User: The target is ribosomal RNA small subunit methyltransferase H from Kosmotoga olearia.

Target sequence: MQRQYNESHRSVMVQETLHYLRPTYNGVYVDGTLGEGGHTKAIIEATSGKCKVIGLDIDEEVLAIAEQNLKEFKENVELFNVSYVDFDLVLESLAVDKVDGFLLDIGVSTYQLKAKGRGFSYEIDEPLDMRMSLSGSVTAADVVNSYPEKELARIIFEYGEEKRYARRIARKIVERRPIQTTIQLVEAIKAALPPQERFRRKRHYATRTFQAIRIEVNGELKGLRTALEKFPNYLKPGGRIVIISFHSLEDRTVKHFFREQDGVTLKILTRKPVVPSVEEVSENPRARSAKLRAAERI

Starting minibinder sequence: MARRRRSSSESDAEEILRRAIILLKLAIKREDPARAEHASPKFKRMFRRLNKKDKREIKEFLRAIIRSNGNSEFLKELLKEI

The predicted pose of the binder on its target:
């Protein structure tokens, strides 16, 4: 059995989510990143079982866990194996015109990091996959073996924030093609970085490049932006958007979109991102990098 | 290999088909949840099993996409076969 919900995987910033999302009786909410169902359960409980949640997740294995965790609330939820980017098709299929709130809690789940054969981790040598949805057509291997060197350098620079070494990393990847496994990719990255640079970093020296490739494989930033652009059209006046992000690129995407829409379709509720309490971080290390932003439909 | 670096026309057609497959899966889920899991390889077969109303709605969605996105020949051929 994969990692269980009950002990080591807790939803991040639940109380802050409830504060900003403001669940109400008879409200309808979209949990676009259902995960194991923790936020959805909290939303339903906050209304004493008197609301509806449309739960989305692109990972069918994670969705099965959520379905079990939410079984006592089956009259309050409807769950879909669909990306949050396509929430509008789900709402149309349900004849729902507008909702009272959207929630996203974005990032790679603990399940995806630990699941065998998914290619997200460099601790175990695996085929280069990194697809969040196994139905996707482009793998990490496709990116590292087929992209022009210039395009690899660009995504490593932009998505990985490898400002100084992106071109060198891209060149080493191209020189060492074909790269079929996670460890082969790590070795190409290692060869591109001076030893003192590899030692100085707070995270593993491959992390930024793996992040860049993952974002490209899954279209994560484009997908986030696309979803954000659609949300105001499906929110009731006074409805809320709550986004929890786990790295600076996600947070900046949300911040910039909210500022663009401030006074137009949305009112910003969080001038600065809300961060988890010290107590939450001590109890759940996954929360350390979390940032919450919220806005309200005008 | 399907990537965002393809020509704009090819990438748009792939995205439109991807969303049409999702719409088909959602329609099937309403009628037969056990079959919604596997839409892509069986798109035409699943489409044929939809009720008359849902078939019409999916066709109109595809037609609207073709009109608004430059007359994808791939989607036109798919529409002829369903």

Model: All structures and binding effects here are computational predictions, not laboratory measurements.

User: Which way does binding move with the binder replacements Ala20→Val, Arg30→Gln and Lys42→Arg?

Model: Upward, in the prediction, making this candidate the current lead. The starting binder has no reliable placement on the target. Now Arg42, in its second helix, forms salt bridges with target Asp88 and Glu92, while Gln30, in a loop, hydrogen-bonds to the backbone of target Ser93. Val20, in the first helix, makes no consistent contact. The replacements arrive together, so none can be credited alone.

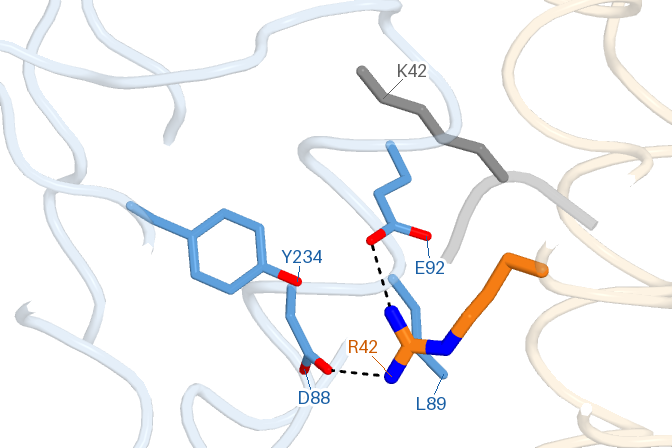
Lys42→Arg near target Asp88 and Glu92, with the old binder overlaid on the new pose, the old side chain gray, the new one orange and target residues blue. Here and below, any dashes link polar atoms that lie close in one sampled model; the description keeps to bonds found in a majority of the models.

User: What do Arg3→Lys, Arg5→Tyr and Ile16→Gln do to complex formation?

Model: They are predicted to favour it, and all carry forward into the current lead. In the N-terminal loop, Arg5 rests against target Tyr147, whereas Tyr5 also reaches Pro148 and Glu151. An aromatic ring plausibly suits those tyrosine and proline surfaces, though its effect is not isolated. Lys3 gains only a glancing touch on target Ser146, and position 16 has no lasting contact either way.

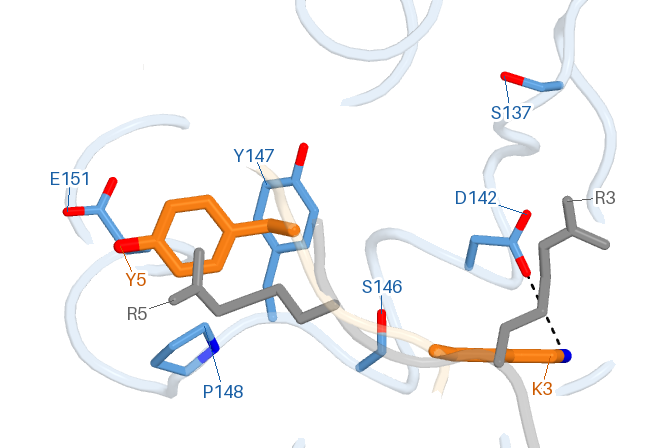
Arg5→Tyr and Arg3→Lys near target Ser146, Tyr147, Pro148 and Glu151.

User: Do Arg18→Asn, Arg19→Lys and Arg42→Glu compromise binding relative to the current lead?

Model: Yes, predicted binding falls sharply, and the candidate is dropped. In the lead's first helix, Arg18 pairs with target Asp86, and Arg19 pairs with Asp86 and Asp88 while lying against Leu89. The candidate has no dependable pose. Removing the charge at 18 and reversing it at 42, beside target Asp88 and Glu92, probably spoils the match with this acidic surface.

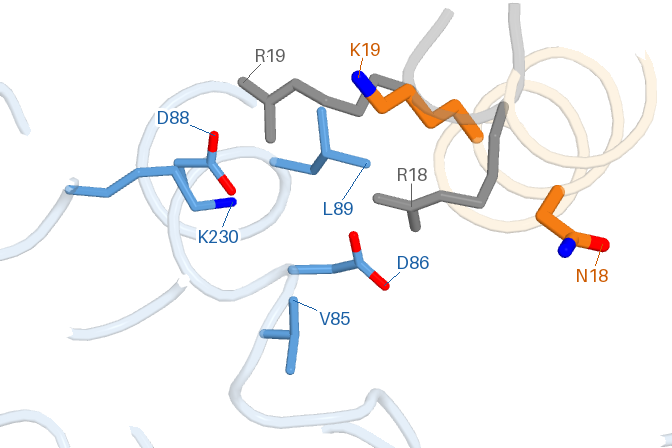
Arg19→Lys and Arg18→Asn near target Asp86, Asp88 and Leu89.

User: Should Lys3→Arg, Arg19→Lys and His38→Phe go into affinity maturation?

Model: Not as a set, since they greatly undermine predicted binding. Lys19 still touches target Leu89 but loses the salt bridges to Asp86 and Asp88, suggesting that charge alone cannot replace arginine's reach and broad tip. In the second helix, Phe38 lies against target Glu92 but gives up histidine's hydrogen bond to that residue's backbone and its contact with Ala95. Arg3 merely grazes target Ser137.

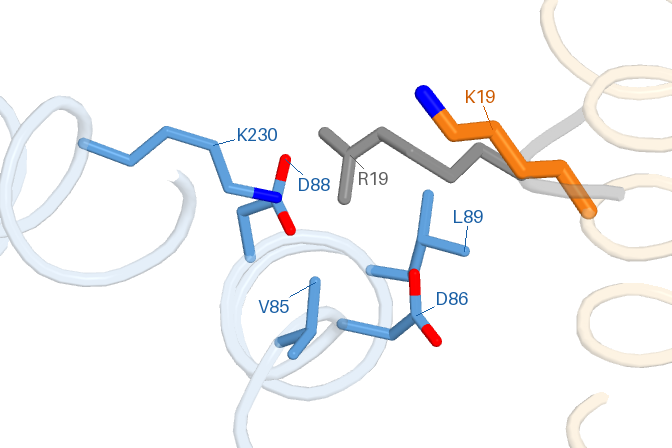
Arg19→Lys near target Asp86, Asp88 and Leu89.

User: Where does binding go with Arg35→Lys and His38→Tyr?

Model: Downward, by the prediction, so the lead stands. Arg35, in the second helix, forms a salt bridge with target Glu78 and both hydrogen-bonds to the backbone of Leu94 and packs against it. Lys35 only brushes Ser93 and Leu94. Tyr38 touches target Glu92 and Ala95 without histidine's hydrogen bond, and binder Tyr5 loses target Tyr147. The missing polar links are a likely cause.

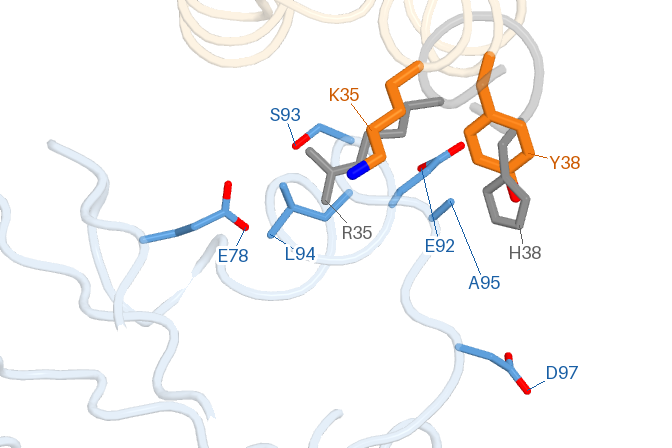
Arg35→Lys and His38→Tyr near target Glu78, Glu92, Leu94 and Ala95.

User: How do Arg19→Phe, Ile22→Phe and Arg35→Leu affect complex formation?

Model: It is predicted to be strongly disfavoured, with no settled pose, and the lead is unchanged. Phenylalanine and leucine cannot supply the arginines' salt bridges to target Asp86, Asp88 and Glu78. Ile22, in the first helix, sits against target Leu89, where a rigid ring may also be too bulky.

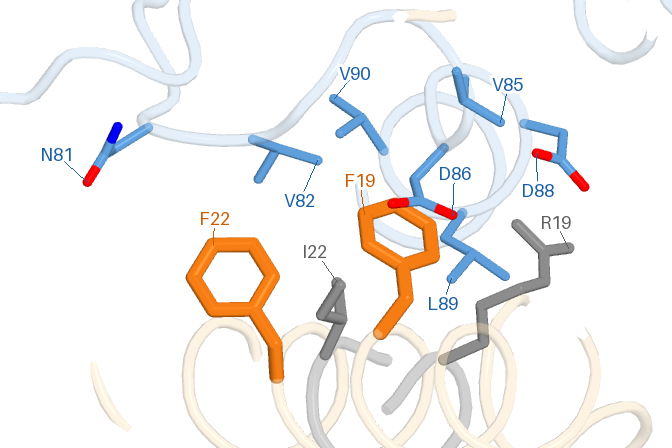
Arg19→Phe and Ile22→Phe, overlaid on the earlier design's pose, near target Val82, Asp86, Asp88 and Leu89.

User: Is binding compromised by Tyr5→His, Arg18→Glu and Leu26→Glu?

Model: Yes, severely in the prediction, so they are left behind. Leu26, in the first helix, nestles against target Phe80, Leu89, Val90 and Ser93, a mostly hydrophobic patch that should resist a charge. Glu18 would face target Asp86 with a like charge, and His5 offers a smaller ring to target Tyr147 and Pro148. With no trustworthy pose remaining, these explanations are inferences.

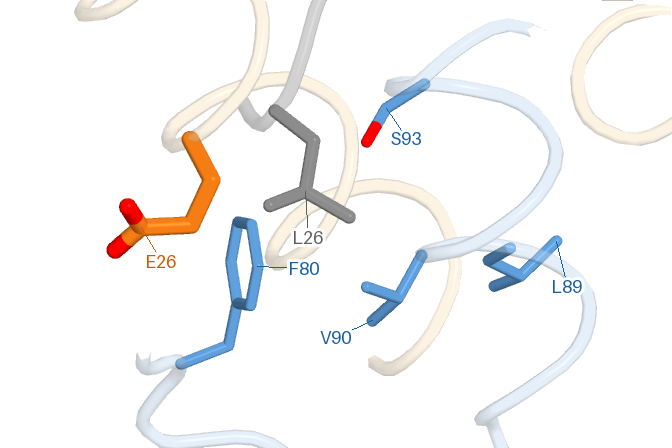
Leu26→Glu, overlaid on the earlier design's pose, near target Phe80, Leu89, Val90 and Ser93.

User: Are Arg18→Tyr and Ile65→Leu worth taking into affinity maturation?

Model: No, the pair is predicted to weaken binding greatly. Tyr18 only skims target Asp86, where arginine makes a salt bridge, and binder Leu23 loses target Leu89. Binder Glu15 trades its unfavourable closeness to target Asp86 for a salt bridge with Lys222, and binder Arg19 gains packing against Asp86, but these do not compensate. Position 65, in the third helix, has no regular target contact, so a poor fit of tyrosine is the likelier explanation.

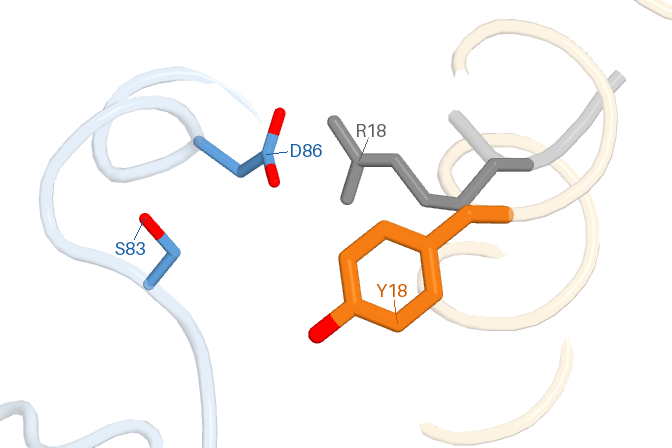
Arg18→Tyr near target Ser83 and Asp86.

User: In which direction do Leu26→Ala, Arg35→Glu and Arg42→Lys move binding?

Model: Steeply downward, in the prediction, and the lead stays. No convincing pose survives. Alanine is probably too small to cover the patch around target Phe80, Leu89 and Val90, and Glu35 would repel target Glu78. Lys42 retains the charge that suits target Asp88 and Glu92, so its own effect cannot be read here.

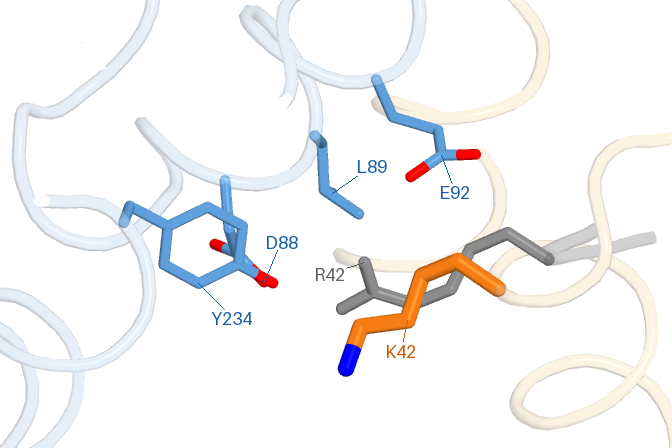
Arg42→Lys, overlaid on the earlier design's pose, near target Asp88, Leu89, Glu92 and Tyr234.

User: What is the outlook for complex formation with Leu23→Ile, Leu26→Pro and Met46→Asn?

Model: It is predicted to be heavily disfavoured, and the candidate is set aside without a reliable pose. Binder Leu23 and Leu26 in the first helix and Met46 in the second all touch target Leu89, with Leu23 also meeting Glu92. Proline may distort the helix, isoleucine branches closer to the backbone, and asparagine is shorter and more polar than methionine. Any of these could disturb that hydrophobic cluster.

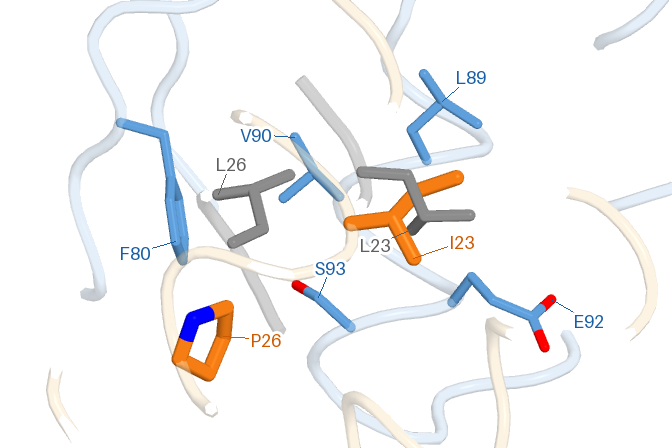
Leu26→Pro and Leu23→Ile, overlaid on the earlier design's pose, near target Phe80, Leu89, Val90 and Glu92.

User: Do Tyr5→Leu, Arg19→Gln and Arg35→Glu cost any binding against the current lead?

Model: Yes, a great deal by the prediction, so none is kept. The binder no longer finds a definite placement. Neutral Gln19 cannot form salt bridges with target Asp86 and Asp88, Glu35 would set acid against acid at target Glu78, and Leu5 removes the ring lying on target Tyr147 and Pro148. Their separate shares are unknown.

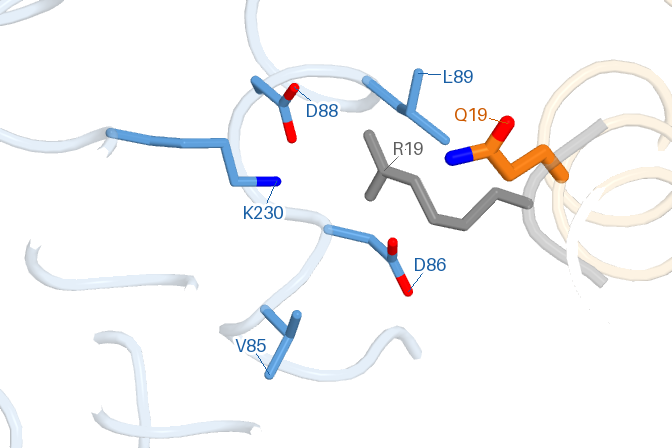
Arg19→Gln near target Asp86, Asp88 and Leu89.

User: Should affinity maturation include Arg19→Glu, Ile22→Val and Ala39→Gln?

Model: No, together they appear very damaging in the prediction, and the pose becomes uncertain. Glu19 is the clearest suspect, bringing negative charge to target Asp86 and Asp88. Val22 offers less surface to target Leu89, while Gln39 adds bulk in the second helix where alanine just grazes target Glu92.

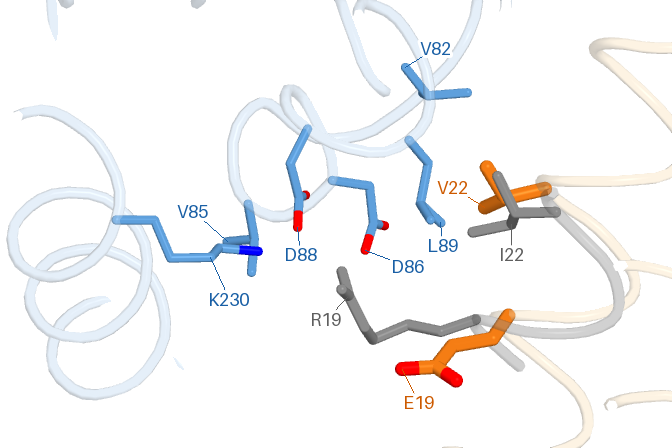
Arg19→Glu and Ile22→Val near target Val82, Asp86, Asp88 and Leu89.

User: Which way does binding shift with Arg19→Tyr and Leu23→Tyr?

Model: Far downward, as predicted here, leaving the lead in place. The candidate lacks a credible pose. Tyr19 has no positive charge for target Asp86 and Asp88, and Tyr23 may crowd the space leucine occupies against target Leu89 and Glu92.

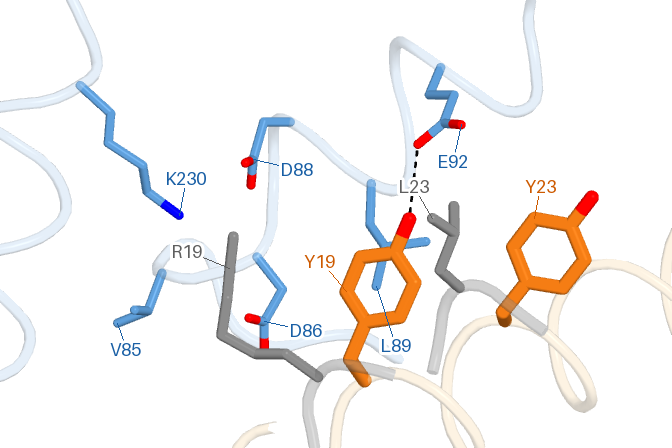
Arg19→Tyr and Leu23→Tyr near target Asp86, Asp88, Leu89 and Glu92.

User: How does complex formation respond to Arg18→His and Ser68→Ala?

Model: It is predicted to be essentially unaffected, so the current lead is retained. His18 exchanges the salt bridge with target Asp86 for a hydrogen bond to Ser135. Binder Glu14 gains a hydrogen bond to target Ser137, binder Glu15 is no longer close to target Asp86, and binder Tyr5 loses target Glu151. Position 68, in the third helix, makes no sustained contact. The salt bridge at 18 therefore seems dispensable when other contacts compensate.

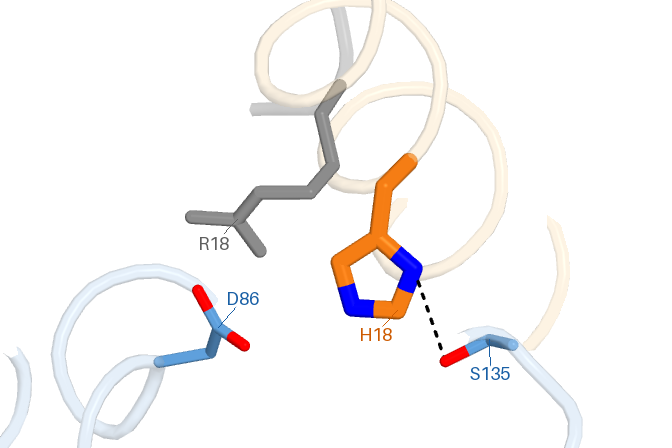
Arg18→His near target Asp86 and Ser135.

User: Do Lys3→Arg and Ile22→Leu compromise binding?

Model: No, they bring a large predicted improvement, and this candidate becomes the current lead. Ile22 touches only target Leu89, whereas Leu22 also packs against Val82 and Asp86. Leucine branches farther from the backbone, which may let it fill this space better. Arg3 loses lysine's faint touch on target Ser146, and binder Leu26 loses target Ser93. Leu22 is the probable source of the gain, although it is not tested alone.

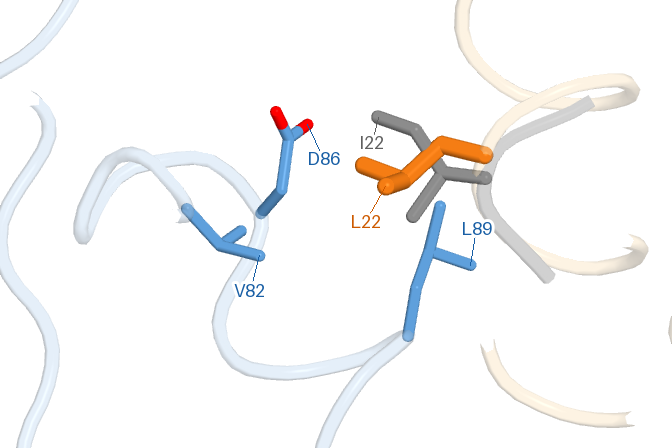
Ile22→Leu near target Val82, Asp86 and Leu89.

User: Do Arg6→Leu and Leu26→Asp belong in affinity maturation?

Model: Not together, since predicted binding drops drastically and no clear pose remains. Arg6, in the N-terminal loop, has no persistent target contact. Leu26 covers target Phe80, Leu89 and Val90, and a short, charged aspartate would probably lose that packing and be costly to bury.

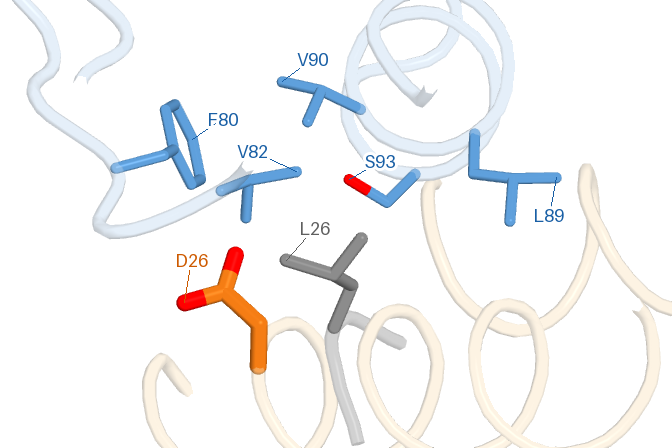
Leu26→Asp, overlaid on the earlier design's pose, near target Phe80, Leu89 and Val90.

User: Where do Arg6→Leu and Arg42→Lys take binding?

Model: Nowhere much; the prediction stays about flat, and the lead holds. Lys42 keeps the salt bridge with target Asp88 and the packing against Glu92. It loses the salt bridge to Glu92 but adds contact with Leu89 and a hydrogen bond to Tyr234, while binder Leu23 loses target Glu92. Leu6 makes no steady contact, and its apparent harmlessness points to Asp26 as the previous candidate's problem.

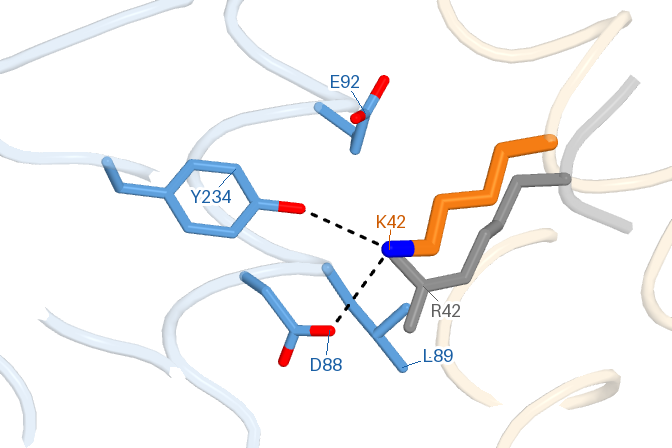
Arg42→Lys near target Asp88, Leu89, Glu92 and Tyr234.

User: Which design is best overall?

Model: The candidate that introduces Leu22, which has a confidently modelled interface and far better predicted binding than the start. It carries Arg5→Tyr, Ile16→Gln, Ala20→Val, Ile22→Leu, Arg30→Gln and Lys42→Arg, with position 3 back to arginine.

Final sequence: MARRYRSSSESDAEEQLRRVILLLKLAIKQEDPARAEHASPRFKRMFRRLNKKDKREIKEFLRAIIRSNGNSEFLKELLKEI

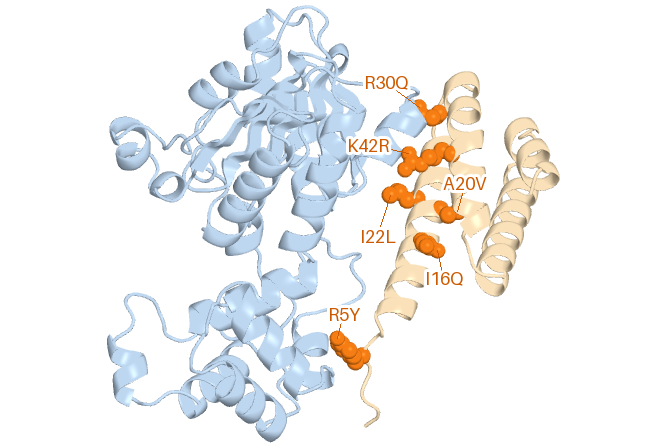
The whole final complex, with the target pale blue, the binder pale orange and side chains that differ from the start as orange spheres.

User: What does this target want from a binder?

Model: The predictions favour a hydrophobic centre bordered by positive charge. Binder Leu22, Leu23, Leu26 and Met46 gather around target Leu89, with Leu22 extending to Val82 and Leu26 to Phe80 and Val90. Around them, the favoured residues are Arg19 for target Asp86 and Asp88, Arg35 for Glu78 and the Leu94 backbone, and arginine or lysine at 42 for Asp88. Position 18 accommodates arginine or histidine. At the edges, binder Tyr5 covers target Tyr147 and Pro148, His38 meets Glu92 and Ala95, and Gln30 rests on Ser93.

The predictions argue against acidic residues at binder positions 18, 19, 35 and 42, charge, proline or a tiny side chain at 26, and large rings at 18, 19, 22 and 23. Even candidates with lysine at 19 or 35 fare worse. Because every candidate combines replacements, these preferences are inferred from patterns, most firmly at 19, 26 and 35.